Designing an antibody Fv against DNA polymerase III subunit chi

The target, subunit chi from a Gammaproteobacteria bacterium: MTQIDFYILQAGAGQSRMDFAIRLTEKLYRDGRRVHLHAGDSAMLNALDSGLWQNRDISFIPHEIADAPLTDCPVTLGTGAFTGAEEVLVNLAENVPEFFSRMERVVEIIDTAAPDVAAGRDRYRYYRDRGYPLKNHSIPSSKPS

The starting antibody Fv: VH: EVQLLESGGGLVQPGGSLRLSCAASGFTFSDYDMSWVRQAPGKGLEWVSAIEKDGSTTYYADSVKGRFTISRDNSKNTLYLQMNSLRAEDTAVYYCAKDHNRLDYWGQGTLVTVSS VL: DIQMTQSPSSLSASVGDRVTITCRASQSIAWFLNWYQQKPGKAPKLLIYAAEDLHSGVPSRFSGSGSGTDFTLTISSLQPEDFATYYCQQQLNNDSRTFGQGTKVEIK

Predicted structure:
Amino acid sequence: MTQIDFYILQAGAGQSRMDFAIRLTEKLYRDGRRVHLHAGDSAMLNALDSGLWQNRDISFIPHEIADAPLTDCPVTLGTGAFTGAEEVLVNLAENVPEFFSRMERVVEIIDTAAPDVAAGRDRYRYYRDRGYPLKNHSIPSSKPS
Amino acid sequence: EVQLLESGGGLVQPGGSLRLSCAASGFTFSDYDMSWVRQAPGKGLEWVSAIEKDGSTTYYADSVKGRFTISRDNSKNTLYLQMNSLRAEDTAVYYCAKDHNRLDYWGQGTLVTVSS
Amino acid sequence: DIQMTQSPSSLSASVGDRVTITCRASQSIAWFLNWYQQKPGKAPKLLIYAAEDLHSGVPSRFSGSGSGTDFTLTISSLQPEDFATYYCQQQLNNDSRTFGQGTKVEIK
Repeated sequence: MTQIDFYILQAGAGQSRMDFAIRLTEKLYRDGRRVHLHAGDSAMLNALDSGLWQNRDISFIPHEIADAPLTDCPVTLGTGAFTGAEEVLVNLAENVPEFFSRMERVVEIIDTAAPDVAAGRDRYRYYRDRGYPLKNHSIPSSKPS
Repeated sequence: EVQLLESGGGLVQPGGSLRLSCAASGFTFSDYDMSWVRQAPGKGLEWVSAIEKDGSTTYYADSVKGRFTISRDNSKNTLYLQMNSLRAEDTAVYYCAKDHNRLDYWGQGTLVTVSS
Repeated sequence: DIQMTQSPSSLSASVGDRVTITCRASQSIAWFLNWYQQKPGKAPKLLIYAAEDLHSGVPSRFSGSGSGTDFTLTISSLQPEDFATYYCQQQLNNDSRTFGQGTKVEIK
């Protein structure tokens, strides 16, 4: 059953949902994981595309805009339907995409300083009401060390 | 119906040990996290410890870390709290609770008294 | 640790009154706030979870609101069985569950 991970970005953490998604995708890519990023609109898609090519001066993250898994490219981006399955879905859209349950893991990101918190709560209810396993992670962690 | 029954409370001297048990029924025990919450006489609620549904991960309040050990046996539908190096401030009613982002069902509690 | 502060510590009210209890978190907890009711000599009972969702069997006169750091429990028309102590509790992360100090609601 798909695992749902909610990352809660604290006010003053110094990074947006977009920034966190890109950093998490870099980590997952380096760990050999397959990732699909689901953008809410074309503006967000373009920002993700640019961010993944220019990630932190150290390397580009190879990726493709696609609606299905690619054999040669472990990171894909899209705004619409996605056919097939991947290891990790990073959801940046307002709503839960219909294809989420074909993934092993869904990452949800909530910026507590942004106006999109209410939509995030609705996505949390969606998963909870359907019995999906949920974990919450504070960023930064509630313990300073 | 969901039922949680704590046992193992009693009188113990400072520095002593006790083991609490919580027998669970009326739900699939292995599907839920479990918590211990305590309440000192005349005081508010204090979360003590939690254990994830498969027993793989445990969490402790700073006040009990290193002295208390939470565990579970999913084959016996039982939650445990091993309490070592007990102090007077550990005197409380100890509740077990079913945990899944909220503590939706609680036992009746068992009293632990730490007194010389 | 995330500190939870309830206000007031106690209040006196009559049957039929509207009662409001507030809870403030020391940092944002989004919507990860629960409310509990406890009567003397009894275990606590869950009332509200996820800030505003009613637990099964809880009367509709109870409601919760808020997000971020400021949360409210409201009893729209106080009943005799509602005289109790009320606690808020955060569960933002899996590693802690911090309670407020409690609010005692007494008969006026």

Binder residues carry the prefix H: (heavy chain) or L: (light chain), and unprefixed residues are the target's. Numbering is sequential along each chain and follows no antibody scheme. Nothing here was measured: all structures and outcomes are computed predictions.

The site included a helix bearing Val117, Gly120, Arg121, Tyr124, Arg125 and Arg128, neighboring strands carrying Ile8, Ile110 and Leu134 through Ser138, and a tail ending at Ser145. Initially, the light chain made most of the contacts: CDR-L1 covered a largely nonpolar patch, CDR-L2 faced the arginines, and CDR-L3 lay near Ser138.

1. After L:Trp31Gln, L:Ala50Trp and L:Glu52Trp, the binder showed a large predicted loss in affinity relative to the starting design, which remained the running best. In CDR-L1, L:Trp31 had lain against Phe6, Ile110, Val117, Gly120, Arg121 and Tyr124. In CDR-L2, the L:Ala50 backbone had hydrogen-bonded to Arg121, and L:Glu52 had formed salt bridges with Arg121 and Arg125. The variant could not be placed reliably on the target; lost packing, lost charge and crowding were all possible causes.

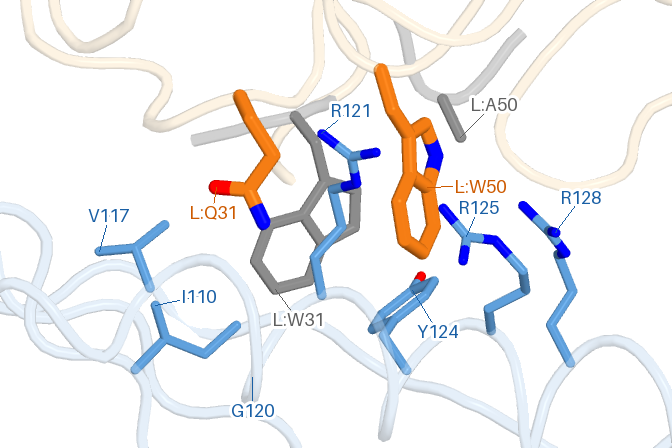
L:Trp31Gln and L:Ala50Trp near Ile110, Arg121 and Tyr124, with old side chains gray, new ones orange and target residues blue. Throughout, dashed lines are the polar contacts of just the one model drawn; the description keeps to bonds found in a majority of the models.

2. The takeaway for L:Gln91Asn was that predicted binding improved, making this the running best. This CDR-L3 residue only grazed Asn136 before and after, but its neighbors' contacts changed. L:Asn94 gained a hydrogen bond to the Asn136 backbone, and L:Asn93 gained one to Ser138 while losing its bond to Ser142. L:Ser28 lost its bond to Gln10. The shorter amide may have let the loop settle against the strand.

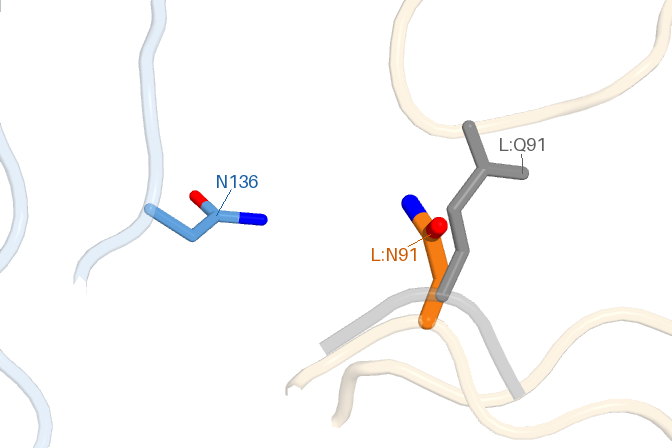
L:Gln91Asn beside Asn136.

3. With H:Thr57Phe and L:Asp53Gln, the binder was predicted to underperform the running best by a wide margin. H:Thr57 in CDR-H2 had only brushed Lys143, and phenylalanine found no lasting contact. In CDR-L2, L:Asp53 had formed salt bridges with Arg125 and Arg128, whereas neutral glutamine only packed against and hydrogen-bonded to Arg128. Losing the charge was a plausible cause, though it was not isolated.

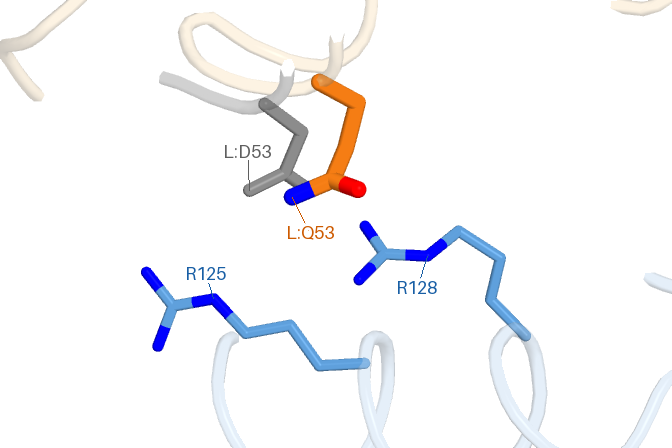
L:Asp53Gln beside Arg125 and Arg128.

4. For the L:Ser28Leu, L:Phe32Ala and L:Tyr49Gly variant, predicted affinity declined steeply. In CDR-L1, L:Leu28 kept the Thr112 contact and added Gln10 and Ala11, but L:Ala32 surrendered the phenylalanine's packing against Ile8, Tyr124 and Asn136. Framework L:Tyr49 had rested on Arg128, which glycine could not reach. Removing the aromatic rings probably cost more than leucine supplied.

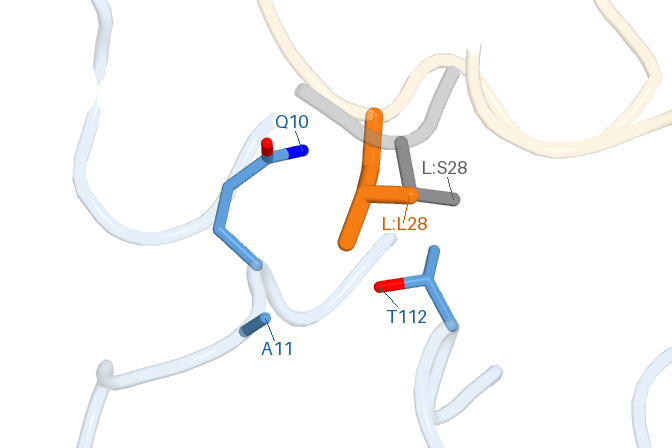
L:Ser28Leu near Gln10, Ala11 and Thr112.

5. Between the running best and the H:Glu52Tyr, H:Asn101Leu and L:Ser28Thr variant, the better predicted binder was the running best. In CDR-H2, tyrosine replaced a salt bridge to Lys135 with a glancing contact. In CDR-H3, leucine traded a hydrogen bond to the Leu134 backbone for packing against Tyr124 and Leu134. L:Thr28 touched Thr112 as serine had. The new nonpolar contacts apparently did not repay the lost polar ones.

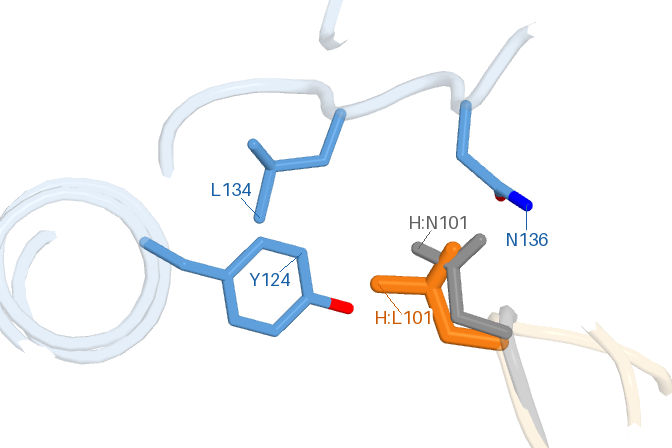
H:Asn101Leu near Tyr124, Leu134 and Asn136.

6. L:Tyr49Gly and L:Asp53Tyr brought a large loss in predicted affinity relative to the running best. Glycine again abandoned Arg128. L:Tyr53 packed against Arg125 and Arg128 and hydrogen-bonded to Arg125, but could not replace the aspartate's salt bridges. Arg128 also ended up near H:Arg102, so uncompensated positive charge may have contributed.

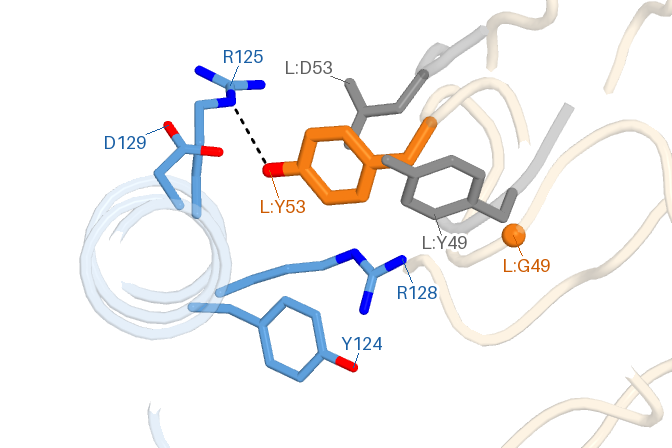
L:Asp53Tyr and L:Tyr49Gly near Arg125 and Arg128.

7. With L:Tyr49Asp and L:Asp53Glu, predicted binding held about steady, and the running best was kept. L:Asp49 exchanged ring packing for a salt bridge with Arg128, while L:Glu53 paired with Arg125 but approached the like-charged Asp129. H:Arg102 again neared Arg128, and the heavy chain gained hydrogen bonds to Gln3 and Leu134. Unlike in variant 6, each of these arginines had an acidic partner, which may explain why the tyrosine could be spared.

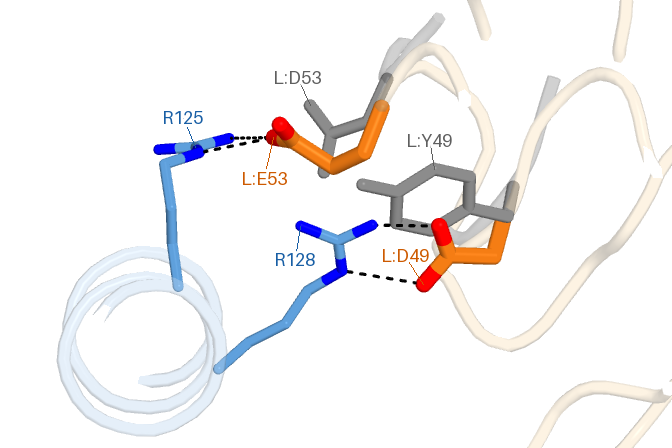
L:Asp53Glu and L:Tyr49Asp beside Arg125 and Arg128.

8. Carrying L:Glu52Tyr, L:Leu92Tyr and L:Asn94Thr, the binder fell far short of the running best in predicted affinity. L:Tyr52 hydrogen-bonded to Arg121, but the glutamate's salt bridges to Arg121 and Arg125 were gone. In CDR-L3, L:Tyr92 reached beyond Ile8 to Gln10, Thr112 and Ser138, while L:Thr94 lost the bond to the Asn136 backbone. Broader packing seemed a poor exchange for charge pairing and strand bonding.

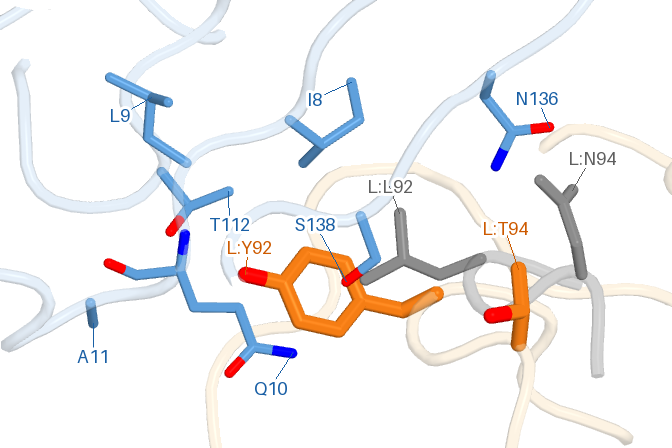
L:Leu92Tyr and L:Asn94Thr near Ile8, Gln10, Asn136 and Ser138.

9. For the L:Gln27Asn and L:Phe32Tyr variant, predicted affinity was essentially unchanged, and neither CDR-L1 mutation was carried forward. The amide at L:27 moved its hydrogen bond from Gln10 to the Ala11 backbone. Tyrosine packed against Ile8, Tyr124 and Asn136 just as phenylalanine had, suggesting that the ring mattered and the hydroxyl added little.

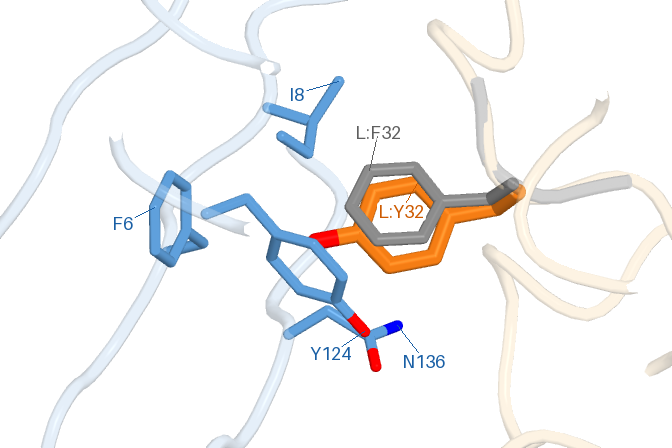
L:Phe32Tyr among Phe6, Ile8, Tyr124 and Asn136.

10. Of the running best and the H:Asn101Met, L:Gln27Thr and L:Trp31Thr variant, the running best was by far the stronger predicted binder. The original residues had supplied, respectively, a hydrogen bond to Leu134, another to Gln10, and broad packing against the helix and Ile110. No trustworthy binding orientation emerged. As in variant 1, a small polar residue had replaced the tryptophan, making that a suspect without proving it responsible.

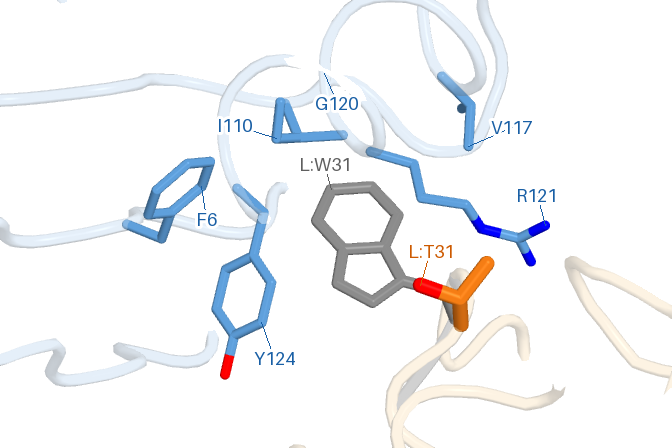
L:Trp31Thr near Ile110, Val117, Arg121 and Tyr124, with the variant laid onto the earlier design's pose.

11. After L:Ala51Tyr, L:Asp53Gln and L:Asn93Tyr, the binder's predicted affinity dropped far below that of the running best. L:Ala51 in CDR-L2 had skimmed Arg121, L:Asp53 had paired with Arg125 and Arg128, and L:Asn93 had hydrogen-bonded to Ser138. The modelled complex was too uncertain to show new contacts. The missing acid or the added bulk could have been responsible.

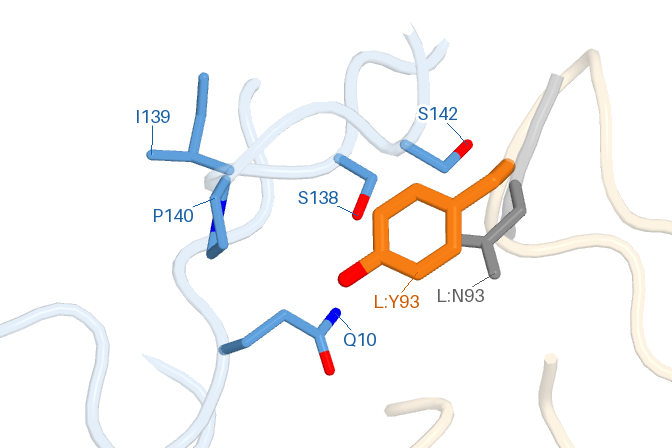
L:Asn93Tyr near Ser138, Pro140 and Ser142, with the variant laid onto the earlier design's pose.

12. The upshot of L:Ala30Leu, L:Glu52Asp and L:Leu92Val was that predicted binding held roughly steady, leaving the running best in place. In CDR-L1, alanine had scarcely reached Thr112, whereas leucine packed against Ile8, Ile110, Thr112 and Val117. L:Asp52 kept the salt bridges but stopped packing on Arg121, and L:Val92 still touched Ile8. Meanwhile L:Trp31 lost Phe6 and L:Asp53 lost Arg125, so gains and losses may have cancelled.

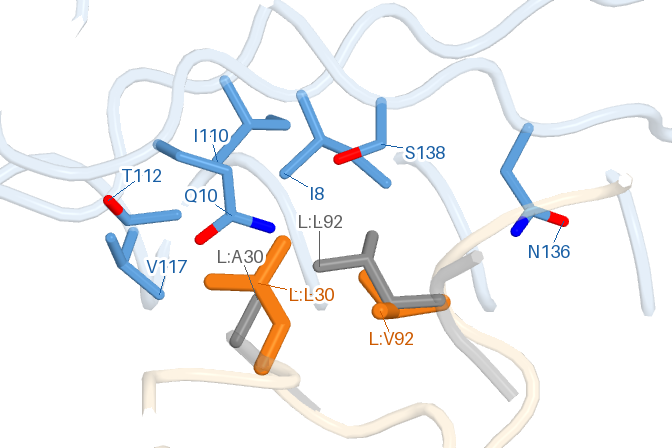
L:Leu92Val and L:Ala30Leu near Ile8, Ile110, Thr112 and Val117.

13. With L:Leu92Val, L:Asn93Asp and L:Asn94Ser, the binder was predicted to outperform the running best and took its place. L:Val92 kept Ile8 and added packing on Ser138 and a backbone hydrogen bond to Asn136. L:Ser94 extended the asparagine's bonding to both backbone and side chain of Asn136. L:Asp93 gave up its Ser138 bond and made only light contacts, while L:Asp1 and L:Ile2 engaged Ser142. Smaller side chains probably let CDR-L3 lie closer to the strand, though no mutation could be credited alone.

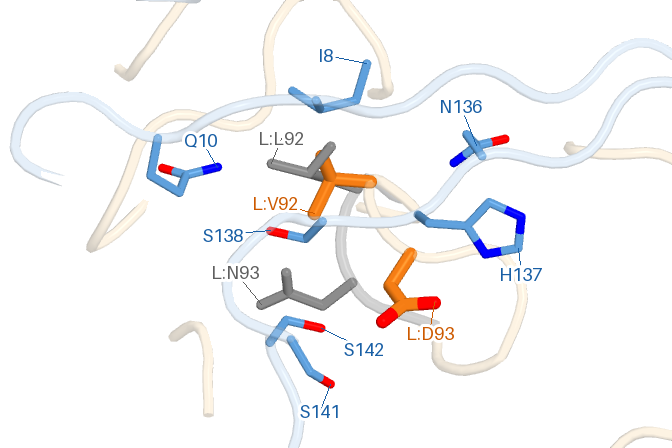
L:Leu92Val and L:Asn93Asp near Ile8, Asn136, Ser138 and Ser142.

14. For the L:Ala30Leu and L:Arg97Trp variant, predicted affinity improved, and both mutations entered the running best. Leucine again filled the patch of Ile8, Ile110, Thr112 and Val117. Neither residue at L:97 in CDR-L3 made sustained target contact, but H:Tyr59 now packed on Lys143 and H:Lys65 bonded to the Ser145 backbone. Since leucine had also appeared in the neutral variant 12, its benefit may have depended on its surroundings, or the tryptophan may have helped indirectly.

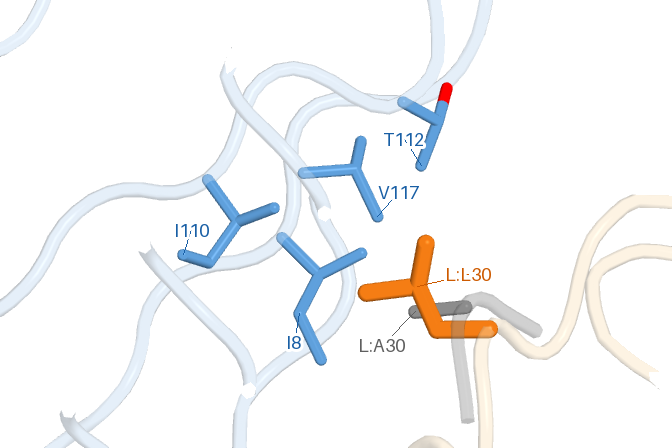
L:Ala30Leu among Ile8, Ile110, Thr112 and Val117.

15. Of the running best and the L:Val92Leu and L:Ser94Asp variant, the predictions strongly favored the running best. Leucine touched Ile8 and Ser138 but lost the backbone bond to Asn136. Aspartate kept Lys135 packing and a bond to the Asn136 backbone, but lost serine's other bonds to Asn136 and Lys143. The heavy chain also released Lys143 and Ser145. The larger pair seemed to undo the loop's close fit.

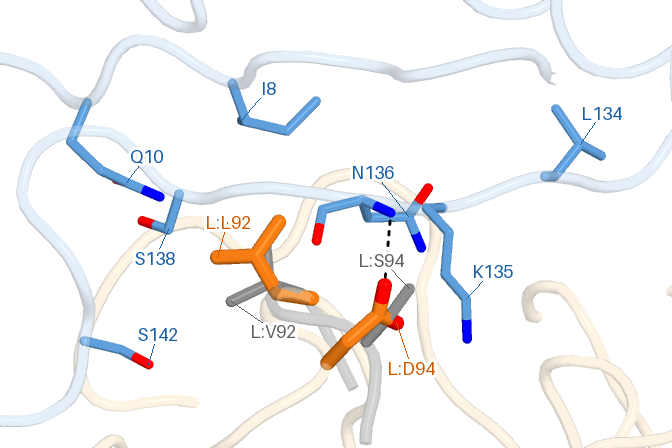
L:Val92Leu and L:Ser94Asp near Ile8, Lys135, Asn136 and Ser138.

16. After L:Trp31Phe, the binder showed a large predicted loss in affinity relative to the running best. Phenylalanine still touched Ile110, Gly120, Arg121 and Tyr124 and added Val117, so its own contacts did not explain the drop. Elsewhere, H:Asn101 gained hydrogen bonds, but L:Ala50 lost its bond to Arg121 and the heavy chain lost Lys143 and Ser145. The larger indole ring may have helped position the whole Fv.

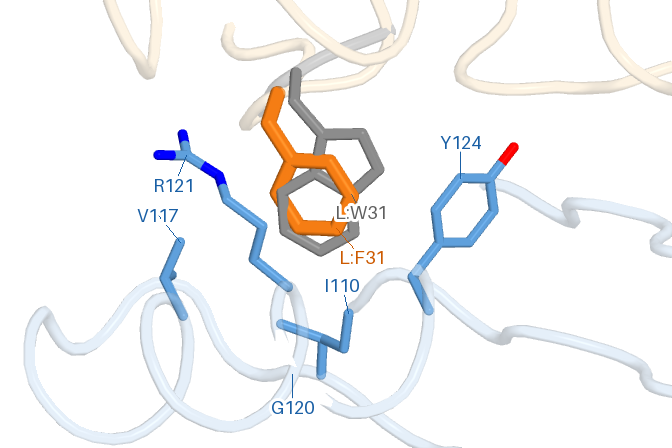
L:Trp31Phe among Ile110, Val117, Gly120, Arg121 and Tyr124.

The overall best was variant 14, which carried L:Ala30Leu, L:Gln91Asn, L:Leu92Val, L:Asn93Asp, L:Asn94Ser and L:Arg97Trp. It was predicted to bind far better than the starting design, with a confidently modelled interface.

Its sequence: VH: EVQLLESGGGLVQPGGSLRLSCAASGFTFSDYDMSWVRQAPGKGLEWVSAIEKDGSTTYYADSVKGRFTISRDNSKNTLYLQMNSLRAEDTAVYYCAKDHNRLDYWGQGTLVTVSS VL: DIQMTQSPSSLSASVGDRVTITCRASQSILWFLNWYQQKPGKAPKLLIYAAEDLHSGVPSRFSGSGSGTDFTLTISSLQPEDFATYYCQQNVDSDSWTFGQGTKVEIK

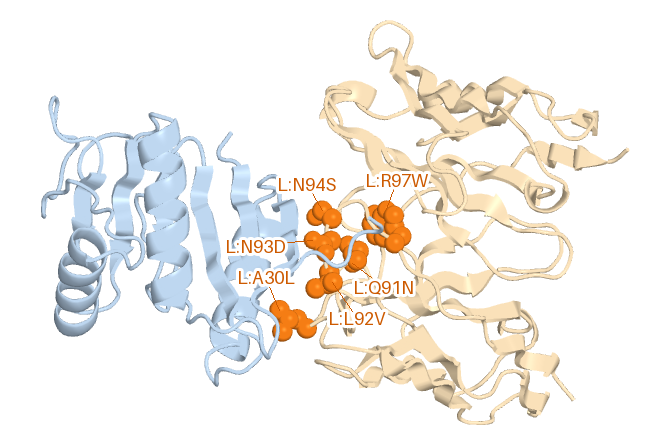
The whole final complex, with the target pale blue, the binder pale orange, and side chains that differ from the start as orange spheres.

On the nonpolar patch around Ile8, Ile110 and Tyr124, the predictions favored tryptophan at L:31 and an aromatic ring at L:32, with leucine at L:30 in the best combination. Facing Arg121, Arg125 and Arg128, they favored acids at L:52 and L:53, with tyrosine or, alongside L:Glu53, aspartate at L:49. Along the Asn136 strand, they favored a compact CDR-L3, with Asn, Val, Asp and Ser at L:91 through L:94, while H:Asp33, H:Glu52 and L:Asp95 paired with Lys135. They argued against replacing L:Trp31, even with phenylalanine, and against combinations that neutralized the acids at L:52, L:53 or H:52, cut L:32 or L:49 down to alanine or glycine, or enlarged L:92 and L:94 together.